# Shaping a small binder against a Xanthomonadaceae protein

A single tryptophan stands out in the largely helical binding site of our target, a PH domain-containing protein from Xanthomonadaceae. The binder is a 90-residue miniprotein. All structures and binding changes here come from computation, not from experiment.

Target sequence: MQHDQQAQRQAWIEALAQLRQQGAIDADDENTLIRHMDERLEAVQAELKALVPEYERRVETDGRGAADAWLGERSREMGEREGSDARRMVDSLTSVQASVT

Starting binder: MSAAKIFIKLLKKAKKLKGSHIAKIVVNYFVKGWEKEVEEDLKKTLKGIILILMLAMIIYYLVKSLNTDPEDFEEIKEIKEEIKEEIEEE

The predicted pose of the binder on its target:
């Protein structure tokens, strides 16, 4: 698990490095993106670890249909939060601001 | 310029996840919430590419964390390679 995650992280870092080599982002923006991704992936993983046992408990107490709905709503909220955070972070990057204006 | 097209492919692969029932729910609803917040930004070339890279990484992590079927990983890896190819085309 962790070995595969490190390989995937490295692949995404390489994609960001290609953007930097092409001049699309600078090194400061590259580093900001790497830190943001690391922090958000860690936060999401921690949240998932809490969601799975709660889902399983709800299947037993409330039934699969109700548990599915609960899990879906929690997951949508996670996606909204992560998307909002990503948009704000990306909008703050100097390279992105220059390309938009 | 094709960030929105890659996003649509990612959505289609997320709906076809073969593994865990939990993974199907989490990934599909996560993406739905994420899209709501960034939909207009996916139309922009640089911003769209960066956002799609971030989403693909998160989805891979979600699938990996909740996963019971290795075929789902390969499909997400395929999208990542398409993103890298789009970066090289730019």
């Amino acid at each position: 698990m962790q070995h595969d995650q490190q390989a995937q992280r490295q692949a995404w870092i390489e994609a960001l490095a290609q953007l930097r080599q092409q001049g699309a982002i600078d090194a400061d923006d590259e580093n900001t993106l790497i830190r943001h991704m690391d922090e958000r992936l860690e936060a999401v993983q921690a949240e998932l670890k809490a969601l799975v046992p709660e889902y399983e408990r709800r299947v037993e107490t409330d039934g699969r249909g109700a548990a599915d709905a609960w899990l879906g709503e929690r997951s949508r909220e996670m996606g909204e939060r992560e998307g909002s955070d990503a948009r704000r972070m990306v909008d703050s990057l100097t390279s992105v601001q220059a390309s938009v204006t | 310029m094709s960030a929105a097209k890659i996003f649509i492919k990612l959505l289609k692969k997320a709906k076809k996840l073969k593994g865990s029932h939990i993974a199907k729910i989490v990934v599909n609803y996560f993406v739905k919430g994420w899209e709501k917040e960034v939909e207009e930004d996916l139309k922009k070339t640089l911003k769209g590419i960066i956002l799609i890279l971030m989403l693909a990484m998160i989805i891979y992590y979600l699938v990996k964390s909740l996963n019971t079927d290795p075929e789902d990983f390969e499909e997400i890896k395929e999208i990542k390679e398409e993103i890298k190819e789009e970066i090289e085309e730019e």

Each step mutates the parent sequence, the best binder so far, and is compared with it. Mutated positions are always the binder's.

## Along binder helices 2 and 3

Step 1. What follows from isoleucine 22 to phenylalanine, phenylalanine 30 to threonine and glutamate 37 to arginine?

Prediction: binding is about the same, so the parent stays. Phe22 reaches additional target residues, Leu51 and Val52, while the smaller Thr30 loses target Gly79 and Glu82. Arg37 pairs with target Glu80 but gives up a backbone hydrogen bond with target Arg87. Gains and losses may cancel.

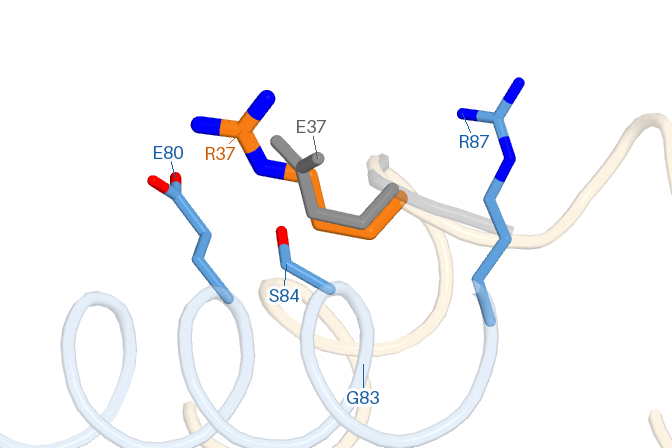
Glutamate 37 to arginine by target Glu80, Ser84 and Arg87, with the old side chain gray, the new one orange and target residues blue. Only one of the repeated predictions is pictured each time, with dashes for its possible hydrogen bonds; the description keeps to bonds found in a majority of the models.

Step 2. How do tyrosine 61 to histidine and serine 65 to isoleucine fare?

Prediction: they are computed to be neutral. His61 leaves target Gln5 and hydrogen-bonds to Gln45 and the Leu41 backbone. Ile65 rests against target Gln45 and Leu48, which serine only grazes.

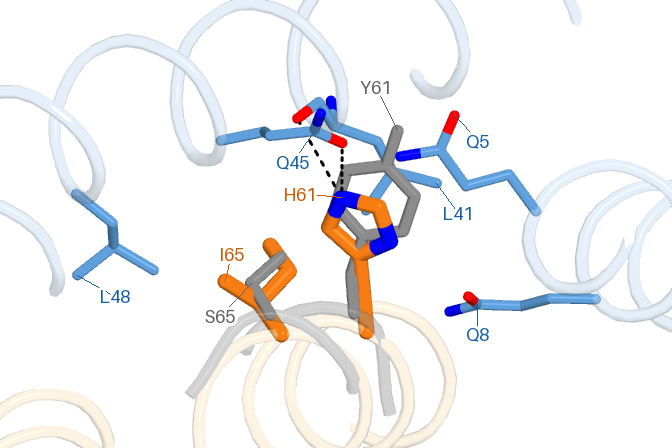
Tyrosine 61 to histidine and serine 65 to isoleucine, near target Leu41, Gln45 and Leu48.

Step 3. What about methionine 54 to tryptophan, lysine 64 to methionine and isoleucine 83 to aspartate?

Prediction: binding hardly changes. The large Trp54 ring adds target Trp12, Leu33 and His36 to methionine's contacts, but uncharged Met64 loses the salt bridge to target Asp4. Position 83 makes no lasting contact either way.

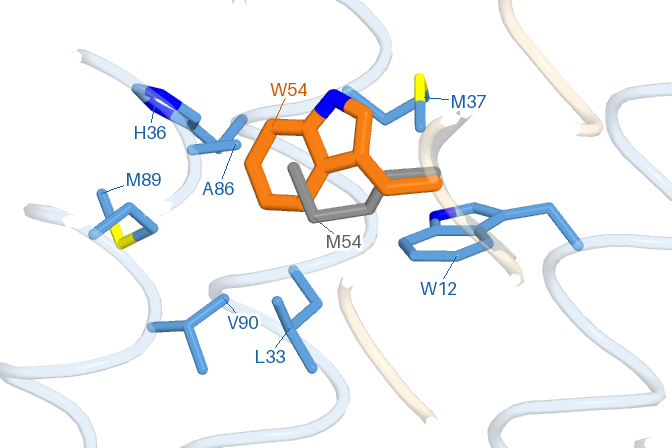
Methionine 54 to tryptophan among target Trp12, Leu33, His36 and Met37.

Step 4. Do alanine 56 to glycine and lysine 80 to glycine matter?

Prediction: the complex is about as stable as before. Position 56 stays clear of the target, and Gly80 loses lysine's contact with target Ala11, which seems dispensable.

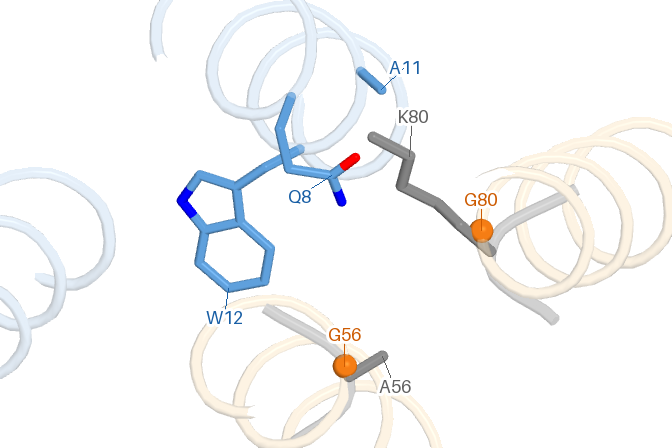
Lysine 80 to glycine and alanine 56 to glycine, with target Gln8, Ala11 and Trp12.

Step 5. What comes of isoleucine 50 to valine, leucine 62 to histidine and lysine 64 to arginine?

Prediction: no clear shift in binding. The shorter Val50 keeps target Leu33 but loses Val90, and His62 meets target Leu48 as leucine does. Arg64 trades the salt bridge with target Asp4 for a hydrogen bond to the target's His3 backbone.

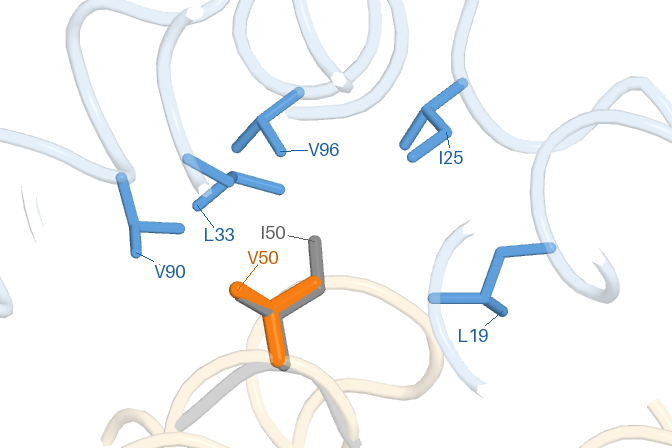
Isoleucine 50 to valine near target Leu33 and Val90.

Step 6. And methionine 57 to phenylalanine with lysine 64 to glutamine?

Prediction: the pair is computed to make little difference. Phe57 stays against target Gln8 and Trp12, exchanging Arg9 and Leu41 for Ala11. Gln64 bonds to the target's Met1 backbone in place of the Asp4 salt bridge, suggesting that the charge pair is replaceable.

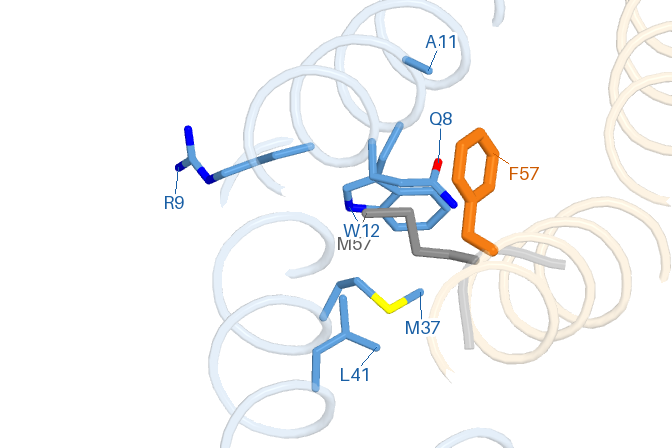
Methionine 57 to phenylalanine beside target Gln8, Ala11 and Trp12.

## The target surface around Gly72 and Ser75

Step 7. What do tyrosine 29 to phenylalanine and lysine 64 to histidine do?

Prediction: binding stays level. Phe29 covers target Gly72, Ser75 and Arg76 just as tyrosine does, so the hydroxyl appears unnecessary. His64 leaves target Asp4 and lies against Met1 and Gln5.

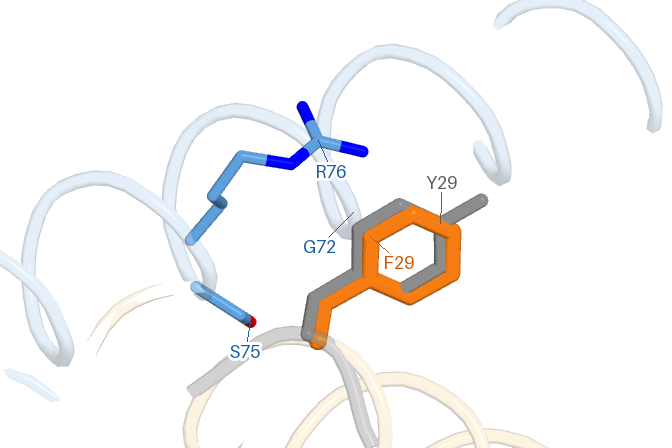
Tyrosine 29 to phenylalanine over target Gly72, Ser75 and Arg76.

Step 8. How about histidine 21 to glutamate, tyrosine 29 to asparagine and lysine 80 to glutamate?

Prediction: no appreciable change, and the starting binder remains the parent. Small, polar Asn29 keeps the ring's partners. Glu21 loses histidine's hydrogen bonds to target Arg64 and Asp68, while binder Glu80 gains one to target Gln8.

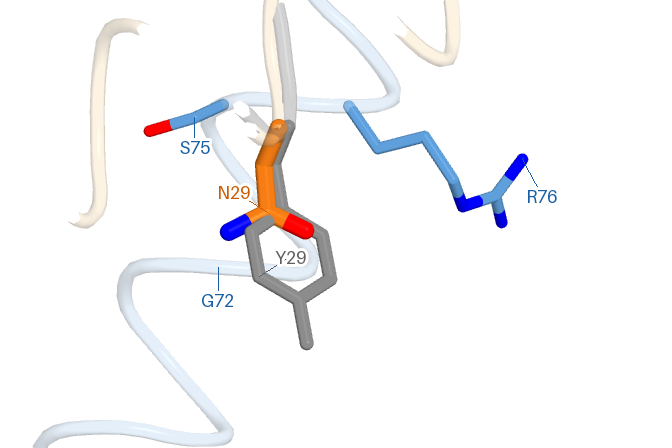
Tyrosine 29 to asparagine by target Gly72, Ser75 and Arg76.

## The ends of binder helix 3 and their neighbors

Step 9. What results from valine 38 to histidine, alanine 56 to leucine and isoleucine 87 to leucine?

Prediction: the trio is predicted to weaken binding and is dropped. Leu87 keeps isoleucine's contacts with target Gln18, Leu19 and Gln22, and Leu56 has no steady partner. His38 bonds to the target's Gly83 backbone, but nearby binder Trp34 loses its backbone hydrogen bond with target Gly79. The bulkier histidine may disturb this close approach, though it is not tested alone.

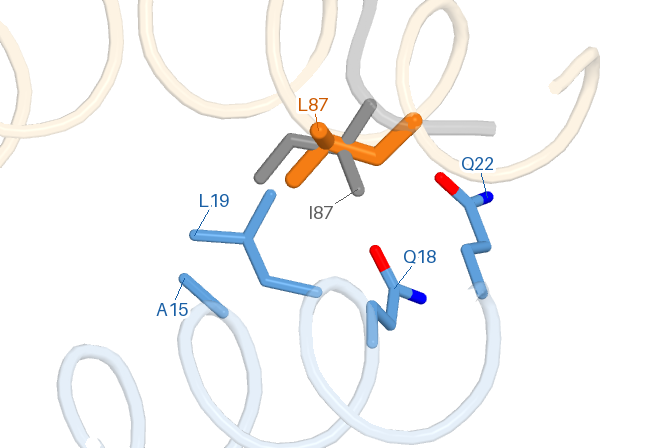
Isoleucine 87 to leucine beside target Gln18, Leu19 and Gln22.

Step 10. Where do leucine 46 to aspartate, isoleucine 49 to leucine and leucine 53 to lysine lead?

Prediction: binding is roughly unchanged. Asp46 loses target Val96, Leu49 loses target Leu19, and Lys53 keeps target Trp12 but not Ala15. Binder Ile50 picks up Leu19, perhaps offsetting some of the lost nonpolar contact.

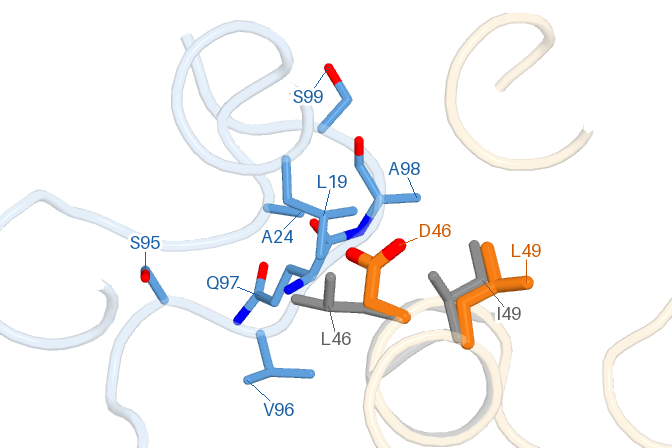
Leucine 46 to aspartate and isoleucine 49 to leucine, near target Leu19, Ala24 and Val96.

Step 11. What follows from tyrosine 60 to glutamate, tyrosine 61 to leucine and lysine 80 to glutamate?

Prediction: the set is predicted to strengthen binding, and it becomes the parent sequence. Leu61 leaves target Gln5 and adds Val44 to its Leu41 and Gln45 contacts, plausibly a better match for this mostly nonpolar patch. Glu60 still meets target Gln8, which gains a hydrogen bond with the binder's Met57 backbone. Binder Glu80 only brushes target Ala11. No single mutation can take the credit.

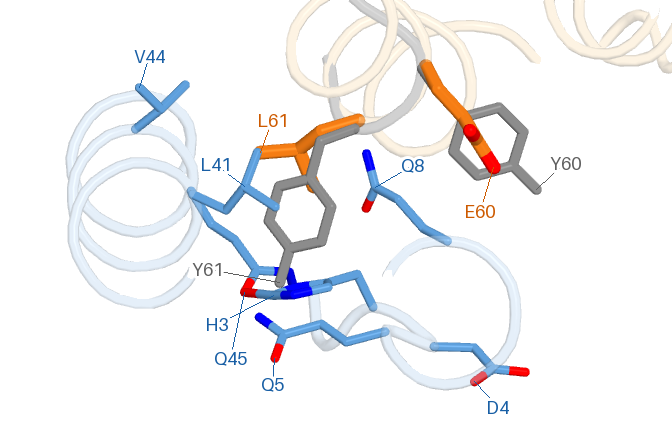
Tyrosine 61 to leucine and tyrosine 60 to glutamate, with target Gln8, Leu41, Val44 and Gln45.

Step 12. How do leucine 46 to glycine, isoleucine 50 to valine and serine 65 to arginine fare?

Prediction: they are computed to be neutral. Gly46 gives up target Ala24 and Ile25 and scarcely reaches Val96. Val50 now retains both target Leu33 and Val90, and the long Arg65 lies along target Gln45 and Leu48.

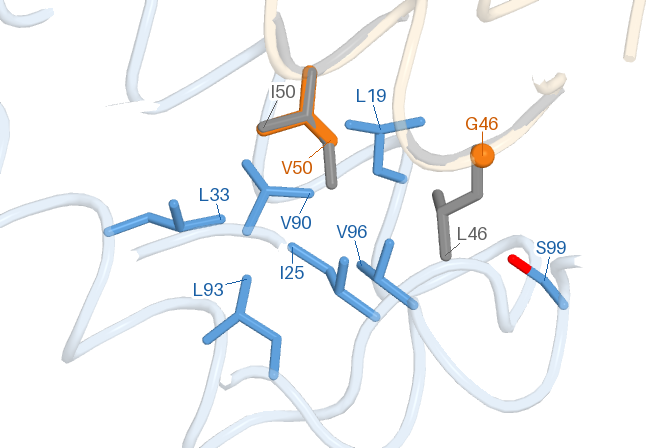
Isoleucine 50 to valine and leucine 46 to glycine, near target Ile25, Leu33, Val90 and Val96.

Step 13. What about lysine 36 to arginine, leucine 61 to histidine and serine 65 to methionine?

Prediction: binding is weaker, so the parent stays. Arg36 preserves the salt bridge to target Glu80, and Met65 makes contacts like those tolerated in steps 2 and 12. Suspicion therefore falls on His61, which hydrogen-bonds to target Gln45 but loses Val44. Histidine may match the original tyrosine yet fall short of leucine.

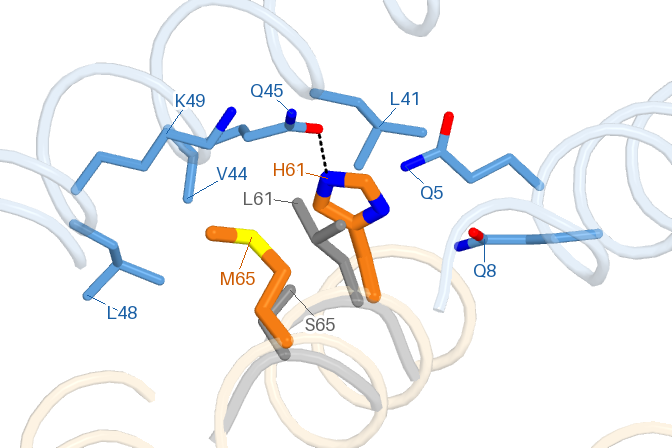
Leucine 61 to histidine and serine 65 to methionine, by target Val44, Gln45 and Leu48.

## Binder helix 3 and the helix 4 tail

Step 14. Do isoleucine 50 to leucine and glutamate 88 to lysine matter?

Prediction: binding holds steady. Leu50, similar in size and greasiness to isoleucine, keeps target Leu33 and Val90. Position 88 touches target Gln18 with either charge.

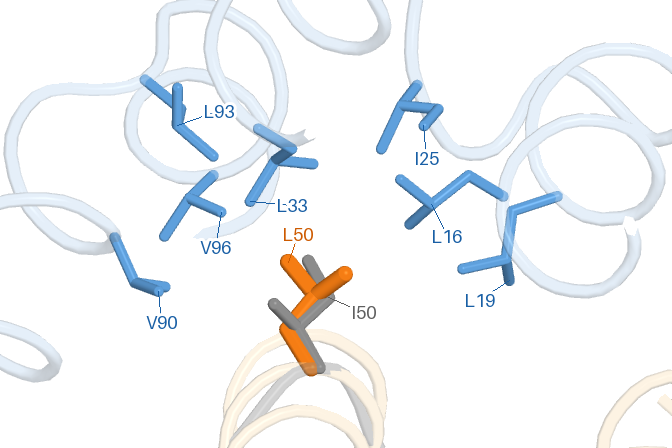
Isoleucine 50 to leucine near target Leu33 and Val90.

Step 15. What comes of methionine 1 to proline, methionine 54 to glutamate and glutamate 88 to lysine?

Prediction: the combination is predicted to stabilize the complex and is carried forward. Glu54 stays against target Trp12 and Met37, loses Ala86 and Val90, and hydrogen-bonds to His36, despite the like charge of target Glu82 nearby. Pro1 has no steady contact and Lys88 still meets target Gln18. The histidine bond is thus a plausible cause, though no variant isolates it.

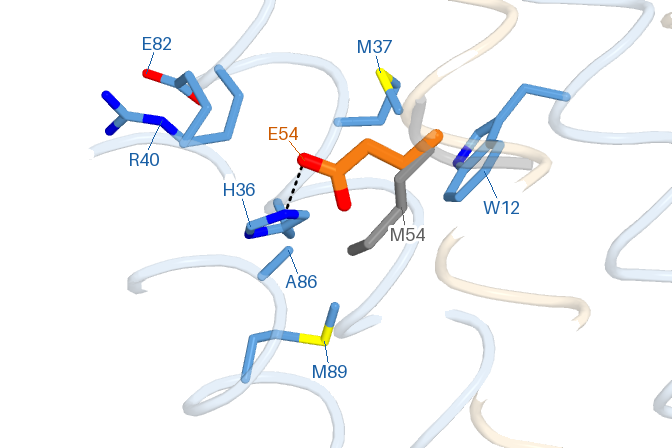
Methionine 54 to glutamate among target Trp12, His36, Met37 and Glu82.

Step 16. And tyrosine 29 to arginine, leucine 46 to phenylalanine and glutamate 90 to aspartate?

Prediction: binding is much the same. Arg29 keeps tyrosine's contacts, although it brings positive charge near target Arg76. Phe46 retains target Ala24 but loses Ile25 and Val96. Asp90, like glutamate, only skims target Gln22.

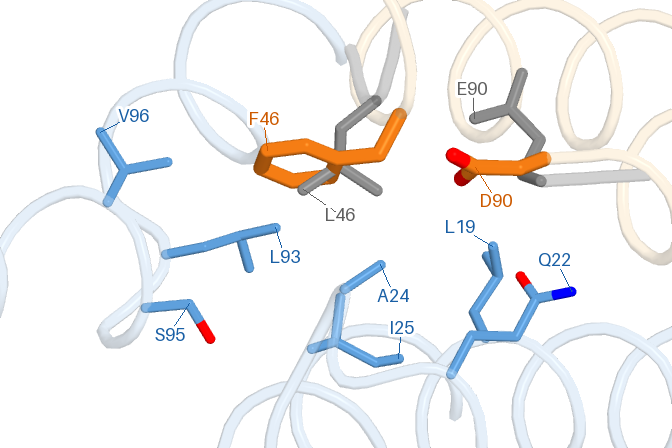
Leucine 46 to phenylalanine and glutamate 90 to aspartate, with target Gln22, Ala24, Ile25 and Val96.

Step 17. What do leucine 51 to proline, glutamate 60 to tryptophan and lysine 84 to tyrosine do?

Prediction: they are predicted to impair binding severely and are discarded. Pro51 touches target Val90 instead of Ala86, and proline, lacking a backbone NH, may distort helix 3. Trp60 spreads onto target Asp4 and Gln5, while binder Met57 loses its backbone bond with target Gln8. Tyr84 exchanges the salt bridge to target Glu14 for contact with Ala11 and Ala15. Any of these could contribute.

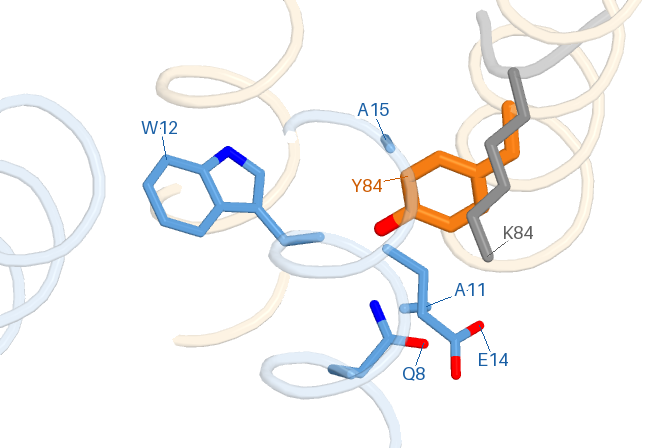
Lysine 84 to tyrosine near target Ala11, Glu14 and Ala15.

Step 18. How do lysine 64 to arginine and glutamate 90 to valine fare?

Prediction: the pair is computed to be favorable and is kept. Arg64 still touches target Asp4 but replaces the salt bridge with a hydrogen bond to target Gln8. Binder Val90 settles against target Leu19, a nonpolar pairing that glutamate does not make. Arg64 also appears in the neutral step 5, with different contacts, so credit remains uncertain.

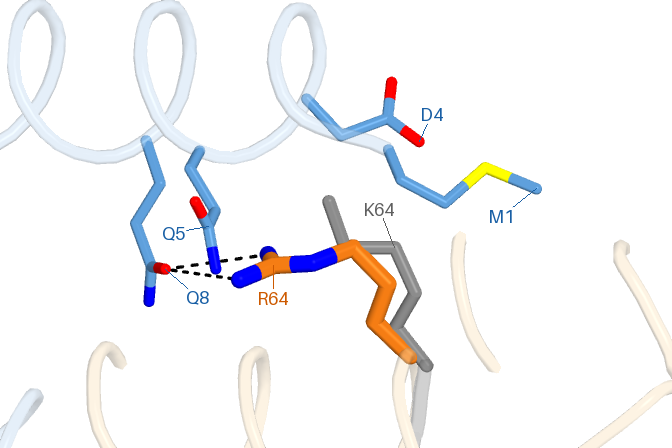
Lysine 64 to arginine by target Asp4 and Gln8.

## The whole interface

The best design combines steps 11, 15 and 18. Its predicted binding is far stronger than the starting binder's, and its interface is modelled with confidence.

Final binder: PSAAKIFIKLLKKAKKLKGSHIAKIVVNYFVKGWEKEVEEDLKKTLKGIILILELAMIIELLVRSLNTDPEDFEEIKEIEEEIKEEIKEV

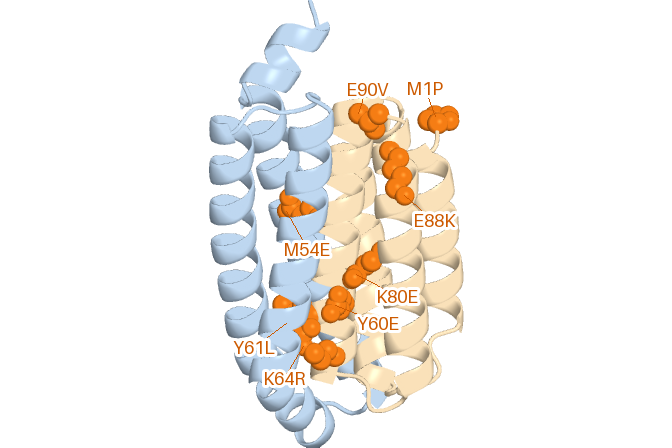
The final complex, with the target pale blue, the binder pale orange and side chains that differ from the start as orange spheres.

What does this target want? The predictions favor a largely nonpolar helix 3 face with selected polar partners, although every gain comes from grouped mutations. They favor binder Leu61 against target Leu41 and Val44, Glu54 beside target His36, and Val90 against target Leu19. Around target Gln8, they favor binder Glu60 and Arg64, with Lys84 nearby pairing with target Glu14.

Medium-sized nonpolar side chains at binder positions 50, 53 and 57 cover target Leu33 and Trp12. On helix 2, Ile22, Ile25 and Val26 surround target Leu71, while Trp34 and Val38 lie against target Gly83. Binder positions 29, 46 and 65 accept varied chemistry.

The predictions disfavor the sets containing His38, His61 in place of leucine, and above all Pro51 with Trp60 and Tyr84, so these are the mutations to avoid.